# Side-chain recognition between a minibinder and a rosid protein

The target, a rosid protein annotated as "Detected protein of confused Function", has the sequence: MAQRMVGSVNDWSTVKLALDIGCGRGILLNAVATQLKKTGSSGRVVGLDPSKRTTLSTLRTANVEGVGEYVTCREGDVRSLPFGDNYFDVVVSAVFVHTVGKEYGHRTVQAAAERMRVLGEMVRVLKPGGVGVLWDLLHVPEYVRRLQDLKMEDIRVSERVTAFMVSSHMVSFRKPSQHVVGSGEVRLDWRC

The starting design, a 63-residue minibinder, has the sequence: DLESLFTDREKRREFLLMKEFARAAFEYKLEENGEVLDEEEEDEEFEEFMEENREELIRLVKQ

A model of the two together, with the target as the first chain:
């Protein structure tokens, strides 16, 4: 799965900054870092997780794998990412978004609203022309609907792992290229 | 130990990623059954879940 998610990005040599949302123990994060190192990129990958505990283990694992200089890791609120608009070339998330809003019950409208907020933040921080890749076991149809509502392009869904009586899917998408306003003013709009 | 079966870095990464997926599936099943476990109980039952699904995990990593 890590290689399939990384492979959804056509050219890692152009990636200066990537984000892993819900990076956990850094498994996907370190796969991205390994790809950046392999391509000789000057790029970096940032891991964000709501748990402070996972941040420490993630950095230790990155050092053991020899990619520590490519990785930063932060605790933060995934519903309000501590980054500006149009900041990352690539955003990824694996086996995480389904956990958002579980305090309300995962089937509730409230939990769904929280998950949609996370997807909105992923799109907001993604650069025009940037690529997003999600892998999750639940709620994939609602993710696709949200991405469609946000006017993302090249939305591709594939079934990847069916095990333990659950199915999982990978979703890839691209944020539209920057819009140029006819007044000569450039305005970036993550909703395109 | 299932992790010791994988000496290649990419296979170990895939195993660890499949283990995280397995944990998510296990926790989903607990929620569907209305079960509430403390951290130690959950970890113990997850290890049993991993052993019950040992061959499926190996198959997923090796595909």
């Amino acid at each position: 799965m890590a290689q399939r998610m990384v492979g959804s990005v056509n050219d890692w040599s152009t990636v200066k900054l990537a984000l892993d949302i819900g990076c956990g123990r850094g498994i996907l994060l370190n796969a991205v870092a390994t790809q950046l190192k392999k391509t000789g990129s000057s790029g970096r990958v940032v891991g964000l997780d709501p748990s402070k505990r996972t941040t420490l283990s993630t950095l230790r694992t990155a050092n053991v794998e020899g990619v520590g200089e490519y990785v930063t890791c932060r605790e933060g609120d995934v519903r309000s990412l501590p980054f500006g608009d149009n900041y990352f070339d690539v955003v990824v998330s694996a086996v995480f978004v389904h956990t958002v809003g579980k305090e309300y019950g995962h089937r509730t409208v409230q939990a769904a609203a929280e998950r949609m907020r996370v997807l909105g933040e992923m799109v907001r921080v993604l650069k025009p022309g940037g690529v997003g890749v999600l892998w999750d076991l639940l709620h994939v149809p609602e993710y696709v609907r949200r991405l469609q509502d946000l006017k993302m392009e090249d939305i591709r869904v594939s079934e990847r792992v069916t095990a333990f009586m659950v199915s999982s899917h990978m979703v890839s998408f691209r944020k539209p290229s920057q819009h140029v306003v006819g007044s000569g003013e450039v305005r970036l709009d993550w909703r395109c | 130990d299932l992790e010791s079966l994988f000496t290649d870095r990419e296979k170990r990464r895939e195993f660890l990623l499949m283990k995280e997926f397995a944990r998510a599936a296990f926790e989903y099943k607990l929620e569907e059954n209305g079960e509430v476990l403390d951290e130690e109980e959950e970890d113990e039952e997850f290890e049993e879940f991993m052993e019950e699904n040992r061959e499926e995990l190996i198959r997923l990593v090796k595909q």

The site on the target combines helical residues (Ala2, Ile27, Ala31, Thr34, Glu65), strand residues (Trp135, Val161, Ala163) and loops bearing Met1, His106, Arg107, Leu137, Leu138 and Phe164. The binder's first helix runs across this surface, while its second gathers mainly around target Phe164. Every structure here, and every gain, loss or lack of change, is calculated rather than measured. Each variant is made from, and compared with, the baseline, meaning the best design so far.

1. Leu16Val, Glu27His, Lys29Glu and Glu56Pro together are predicted to be severely damaging. No reliable bound arrangement emerges. In the baseline, binder Leu16 rests on target Ile27, Lys29 hydrogen-bonds to the backbone of target Phe164, and Glu56 lies against target Ala163 and Phe164. Proline could disrupt the second helix, and glutamate cannot donate lysine's hydrogen bond, but the four effects cannot be separated.

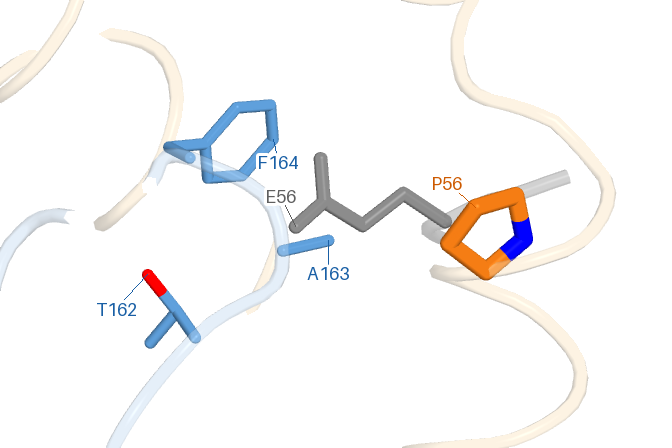
Glu56Pro beside target Thr162, Ala163 and Phe164, with the old side chain gray, the new one orange and target residues blue. These views use one predicted model apiece and draw its polar contacts as dashes; a bond that most other predictions lack is treated as absent in the text.

2. The pair Glu10Ile and Met18Asp is expected to hurt. Binder Ile10 still touches target Gln3 but loses glutamate's hydrogen bond to it. Met18 lies against target Met1, Trp135 and Val161, whereas Asp18 only grazes the surface. A short, charged side chain probably suits this nonpolar patch poorly.

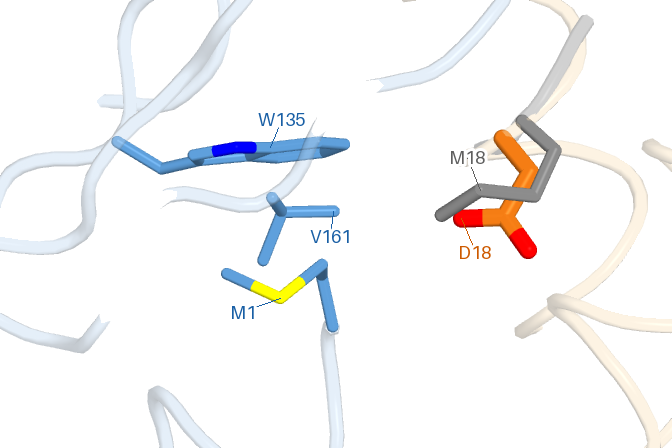
Met18Asp with target Met1, Trp135 and Val161.

3. Glu20Met is computed to be favorable and enters the baseline. The binder's glutamate leans on target Ile27, while the methionine settles against target Ala94 and Val95. The likely benefit is that a flexible, uncharged chain can cover these nonpolar residues without the cost of stripping water from a carboxylate.

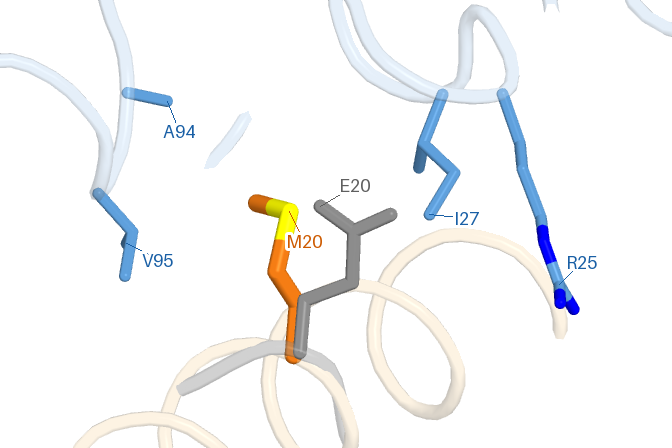
Glu20Met among target Arg25, Ile27, Ala94 and Val95.

4. Combining Arg13Met, Tyr28Leu, Lys29Gly and Leu60Phe is computed to be unfavorable. Binder Met13 keeps contact with target Ala31 but gives up arginine's hydrogen bond to Thr34 and salt bridge to Glu65. Leu28 no longer reaches target His106, Gly29 loses the hydrogen bond to target Phe164, and Phe60 retains only target Val161. Any of these losses could contribute.

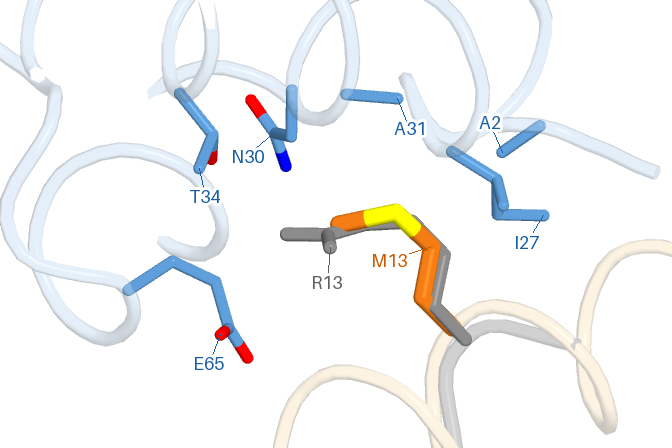
Arg13Met near target Ala31, Thr34 and Glu65.

5. On its own, Asn53Lys is expected to hurt. Both side chains lie against target Phe164, so the local contacts do not explain the result. Farther away, binder Met18 shifts from target Met1 and Trp135 toward Ala163, which may reflect a small change in how the binder sits.

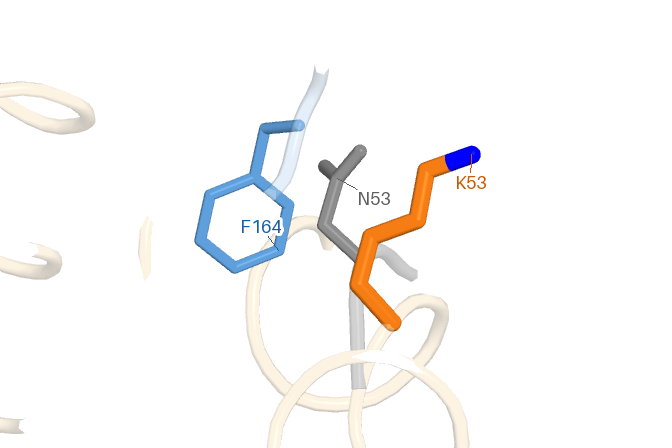
Asn53Lys next to target Phe164.

6. Leu60Ala is predicted to be damaging. The binder's leucine covers target Val161, Ala163 and Phe164, and alanine makes no lasting contact. New backbone hydrogen bonds elsewhere do not make up the difference, suggesting that this position needs enough nonpolar length to reach the target.

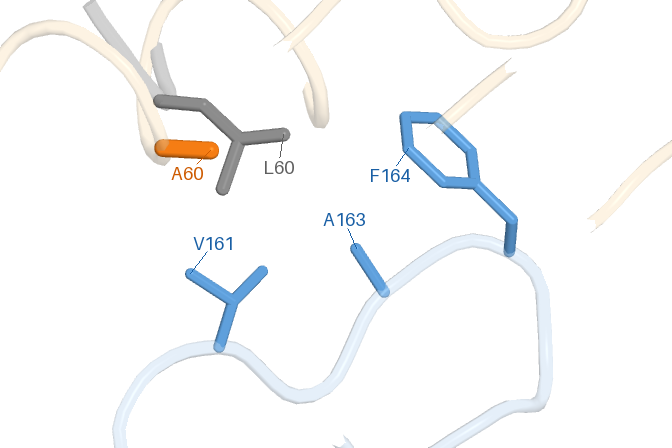
Leu60Ala facing target Val161, Ala163 and Phe164.

7. For Ala22Leu with Tyr28His, the computed effect is unfavorable. Binder Leu22 meets target Phe164 just as alanine does, while His28 keeps target Leu138 but loses His106. Binder Ala25 also parts from target Phe164. Crowding by the leucine and the shorter reach of histidine are both plausible causes.

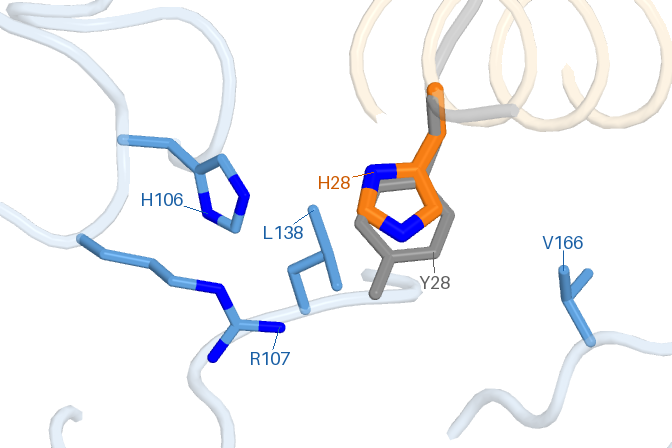
Tyr28His with target His106, Arg107, Leu138 and Val166.

8. Arg9Leu, Arg13Glu, Phe49Met and Leu57Asp are together expected to hurt badly. The model finds no dependable way to dock this variant. Both binder arginines engage target Glu65 in the baseline, and the mutations remove those polar links while bringing a like charge nearby. Binder Phe49 and Leu57 both touch target Phe164, an unpromising neighbor for aspartate. Either region could be responsible.

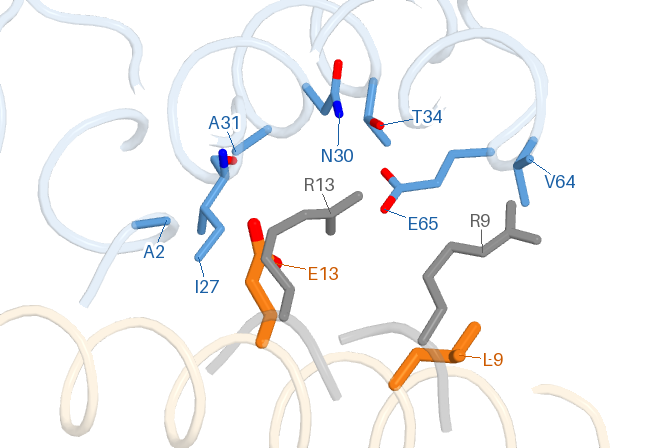
Arg13Glu and Arg9Leu near target Ala31, Thr34, Val64 and Glu65.

9. Leu17Met with Met18Trp is predicted to be advantageous, and both are carried forward. Binder Met17 keeps leucine's contacts with target Met1, Ala2, Ile27 and Trp135 and extends to Leu28. Trp18 keeps target Met1, Trp135 and Val161 and adds Ala163. Fuller coverage of this nonpolar surface probably accounts for the gain, although neither mutation is tested alone.

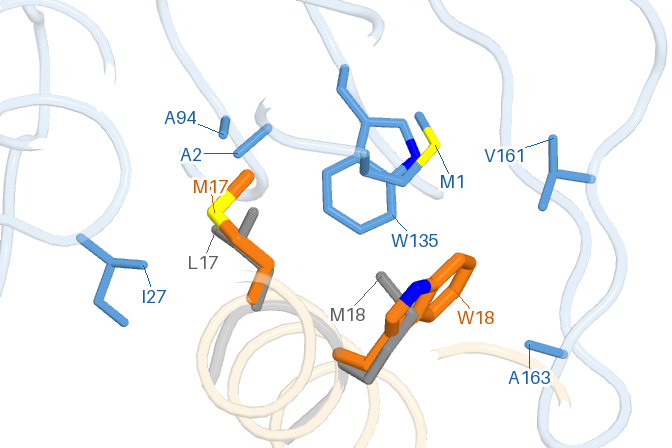
Leu17Met and Met18Trp against target Met1, Ile27, Trp135, Val161 and Ala163.

10. The set Arg13Met, Leu16Tyr, Tyr28Thr and Glu56Met is computed to be unfavorable. Binder Met13 again forfeits the polar links to target Thr34 and Glu65, and Tyr16 finds nothing beyond target Ile27. Thr28 leaves target Leu138, and Met56 cannot keep glutamate's hydrogen bond to the target Phe164 backbone. Binder Glu32 also loses target His106 and Arg107, so the cost may be widely spread.

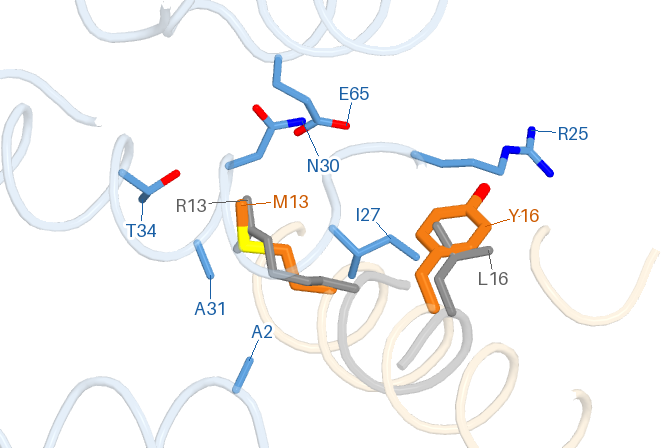
Arg13Met and Leu16Tyr near target Ile27, Asn30, Ala31, Thr34 and Glu65.

11. Phe21Leu is predicted to be tolerated, with essentially no change, and the baseline keeps phenylalanine. Binder Leu21 still meets target Trp135, Phe164 and Ser168, though it no longer reaches Val95, Leu137 or Ala163. A smaller hydrophobic group apparently suffices here, despite its narrower footprint.

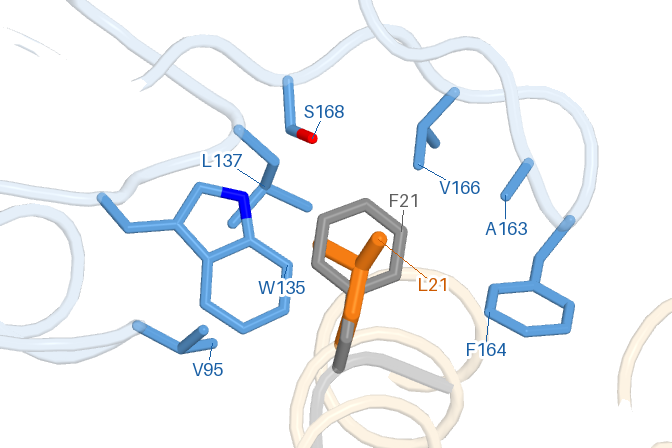
Phe21Leu surrounded by target Val95, Trp135, Leu137, Phe164 and Ser168.

12. Phe49Lys and Glu56Trp in combination are expected to hurt. Binder Lys49 hardly touches target Phe164, and Trp56 lies on target Thr162 and Ala163 instead of packing and hydrogen-bonding at Phe164. Binder Phe21 and Lys29 lose their contacts with that residue too. The enclosure around the target's ring seems to come apart.

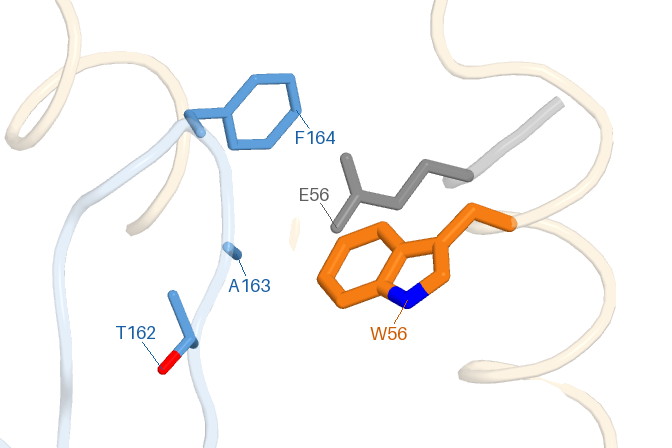
Glu56Trp beside target Thr162, Ala163 and Phe164.

13. Glu14Met, Ala22Leu, Ala24Leu and Leu60Phe are computed to be strongly unfavorable as a group. No trustworthy complex is obtained. Methionine cannot reproduce the hydrogen bonds from binder Glu14 to the backbone of target Met1, Ala2 and Gln3. The other mutations add bulk where the binder already touches target Phe164 or Leu137, so overcrowding is also possible.

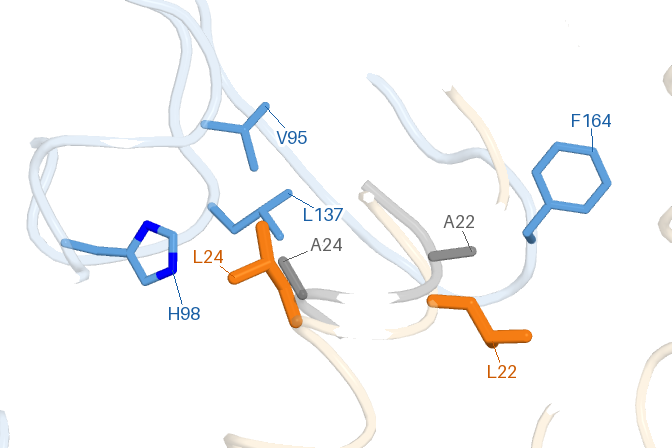
Ala24Leu and Ala22Leu with target Val95, His98, Leu137 and Phe164.

14. Pairing Ala25Trp with Tyr28Ser is predicted to be damaging. Binder Trp25 keeps target Val166 and gains Leu137, but Ser28 only brushes target Leu138. Hydrogen bonds from binder Lys29 to target Phe164 and from binder Glu32 to target His106 disappear. The new ring may displace its neighbors, or simply fail to replace the tyrosine.

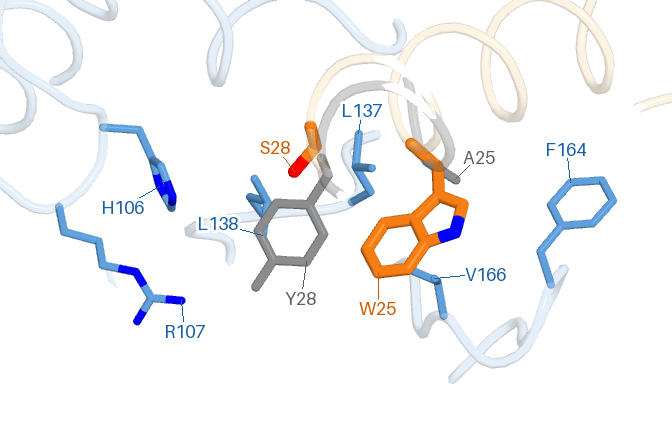
Ala25Trp and Tyr28Ser near target His106, Leu137, Leu138 and Val166.

15. The single mutation Met17Phe is expected to hurt. The ring keeps all of methionine's partners and adds target Met5 and Ala94, yet binder Trp18 loses target Val161 and binder Met20 loses target Ala94. A rigid ring may gain its contacts at its neighbors' expense, where a flexible chain fits among them.

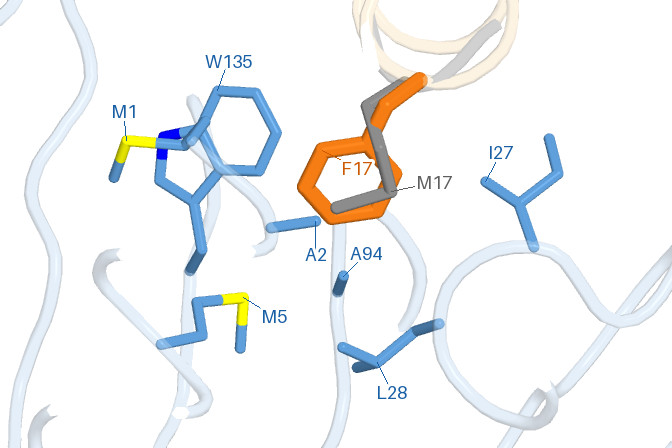
Met17Phe among target Met1, Met5, Ile27, Leu28, Ala94 and Trp135.

16. With Ala22Val and Asn53Val, the computed outcome is unfavorable. Both positions still touch target Phe164, but binder Lys29 loses its hydrogen bond there, and binder Trp18 leaves target Val161 and Ala163. Valine branches close to the backbone and is a modest helix former, which might disturb the fit.

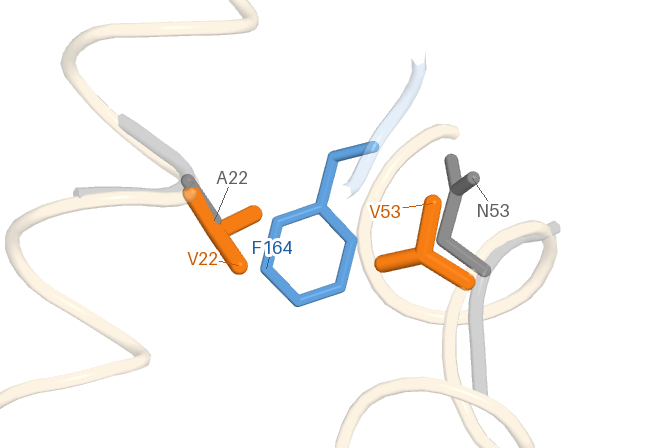
Ala22Val and Asn53Val beside target Phe164.

17. Arg9Gln, Arg13Phe, Leu16Gly and Leu57Met together are expected to help, and all join the baseline. Binder Gln9 hydrogen-bonds to both the backbone and side chain of target Glu65. Phe13 exchanges arginine's polar links for packing across target Asn30, Ala31, Thr34 and Glu65, while binder Arg12 takes over the salt bridge. Gly16 nearly lets go of target Ile27, and Met57 stays on target Phe164. Broader packing with Glu65 still paired may explain the gain, but no one mutation can be credited.

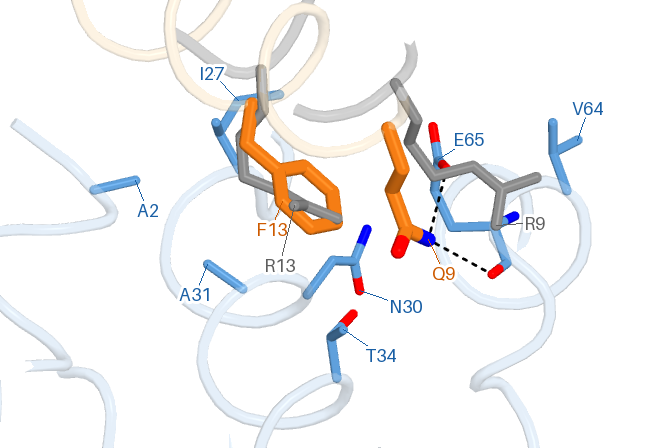
Arg13Phe and Arg9Gln with target Asn30, Ala31, Thr34 and Glu65.

18. Glu14Ala with Leu60Phe is predicted to be damaging. Binder Ala14 abandons the hydrogen bonds to the backbone of target Met1, Ala2 and Gln3, and Phe60 keeps target Ala163 but loses Phe164. Both helices give up contacts, and either loss may matter.

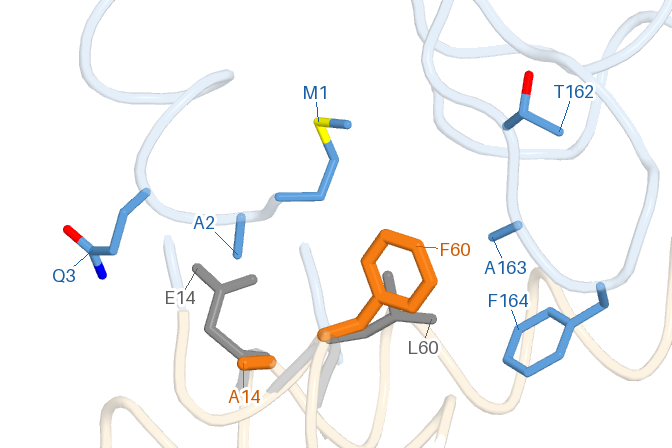
Glu14Ala and Leu60Phe with target Met1, Ala2, Gln3, Ala163 and Phe164.

The best design is variant 17, which carries Arg9Gln, Arg13Phe, Leu16Gly, Leu17Met, Met18Trp, Glu20Met and Leu57Met. It is predicted to be far better than the start, with a confidently modelled interface.

Its sequence is: DLESLFTDQEKRFEFGMWKMFARAAFEYKLEENGEVLDEEEEDEEFEEFMEENREEMIRLVKQ

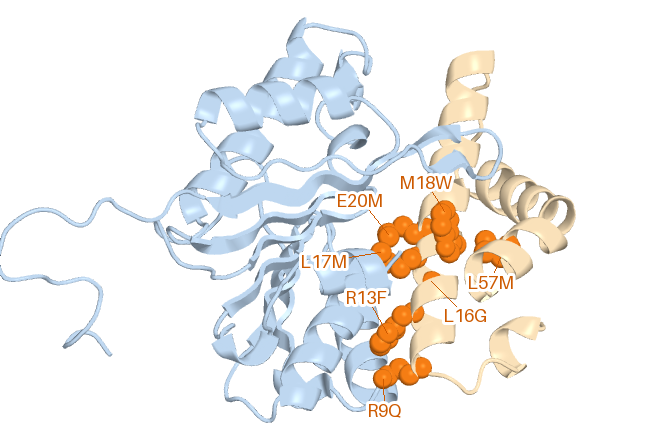
The final complex, with the target pale blue, the binder pale orange and side chains that differ from the start shown as orange spheres.

The predictions favor a nonpolar center on the binder's first helix: flexible methionines at 17 and 20 against target Ile27, Ala94 and Val95, tryptophan at 18 over target Met1 and Trp135, and phenylalanine or leucine at 21. Around target Phe164, they favor leucine at 60 and asparagine at 53, with Ala22, Phe49, Met57 and the hydrogen-bonding Lys29 and Glu56 completing the enclosure.

At the edges, the favored design pairs binder Glu14 with the target's N-terminal backbone, Gln9 and Arg12 with target Glu65, and Tyr28 with target Leu138, and it lays Phe13 across the helix bearing target Ala31. These preferences rest on grouped mutations and are less certain.

Single mutations argue against phenylalanine at 17, lysine at 53 and alanine at 60. Grouped ones suggest avoiding negative charge at 13, 18 and 57, proline at 56, extra bulk at 22, 24, 25 and 60, and smaller residues at 28. Added contact appears useful only when the neighboring side chains can still fit.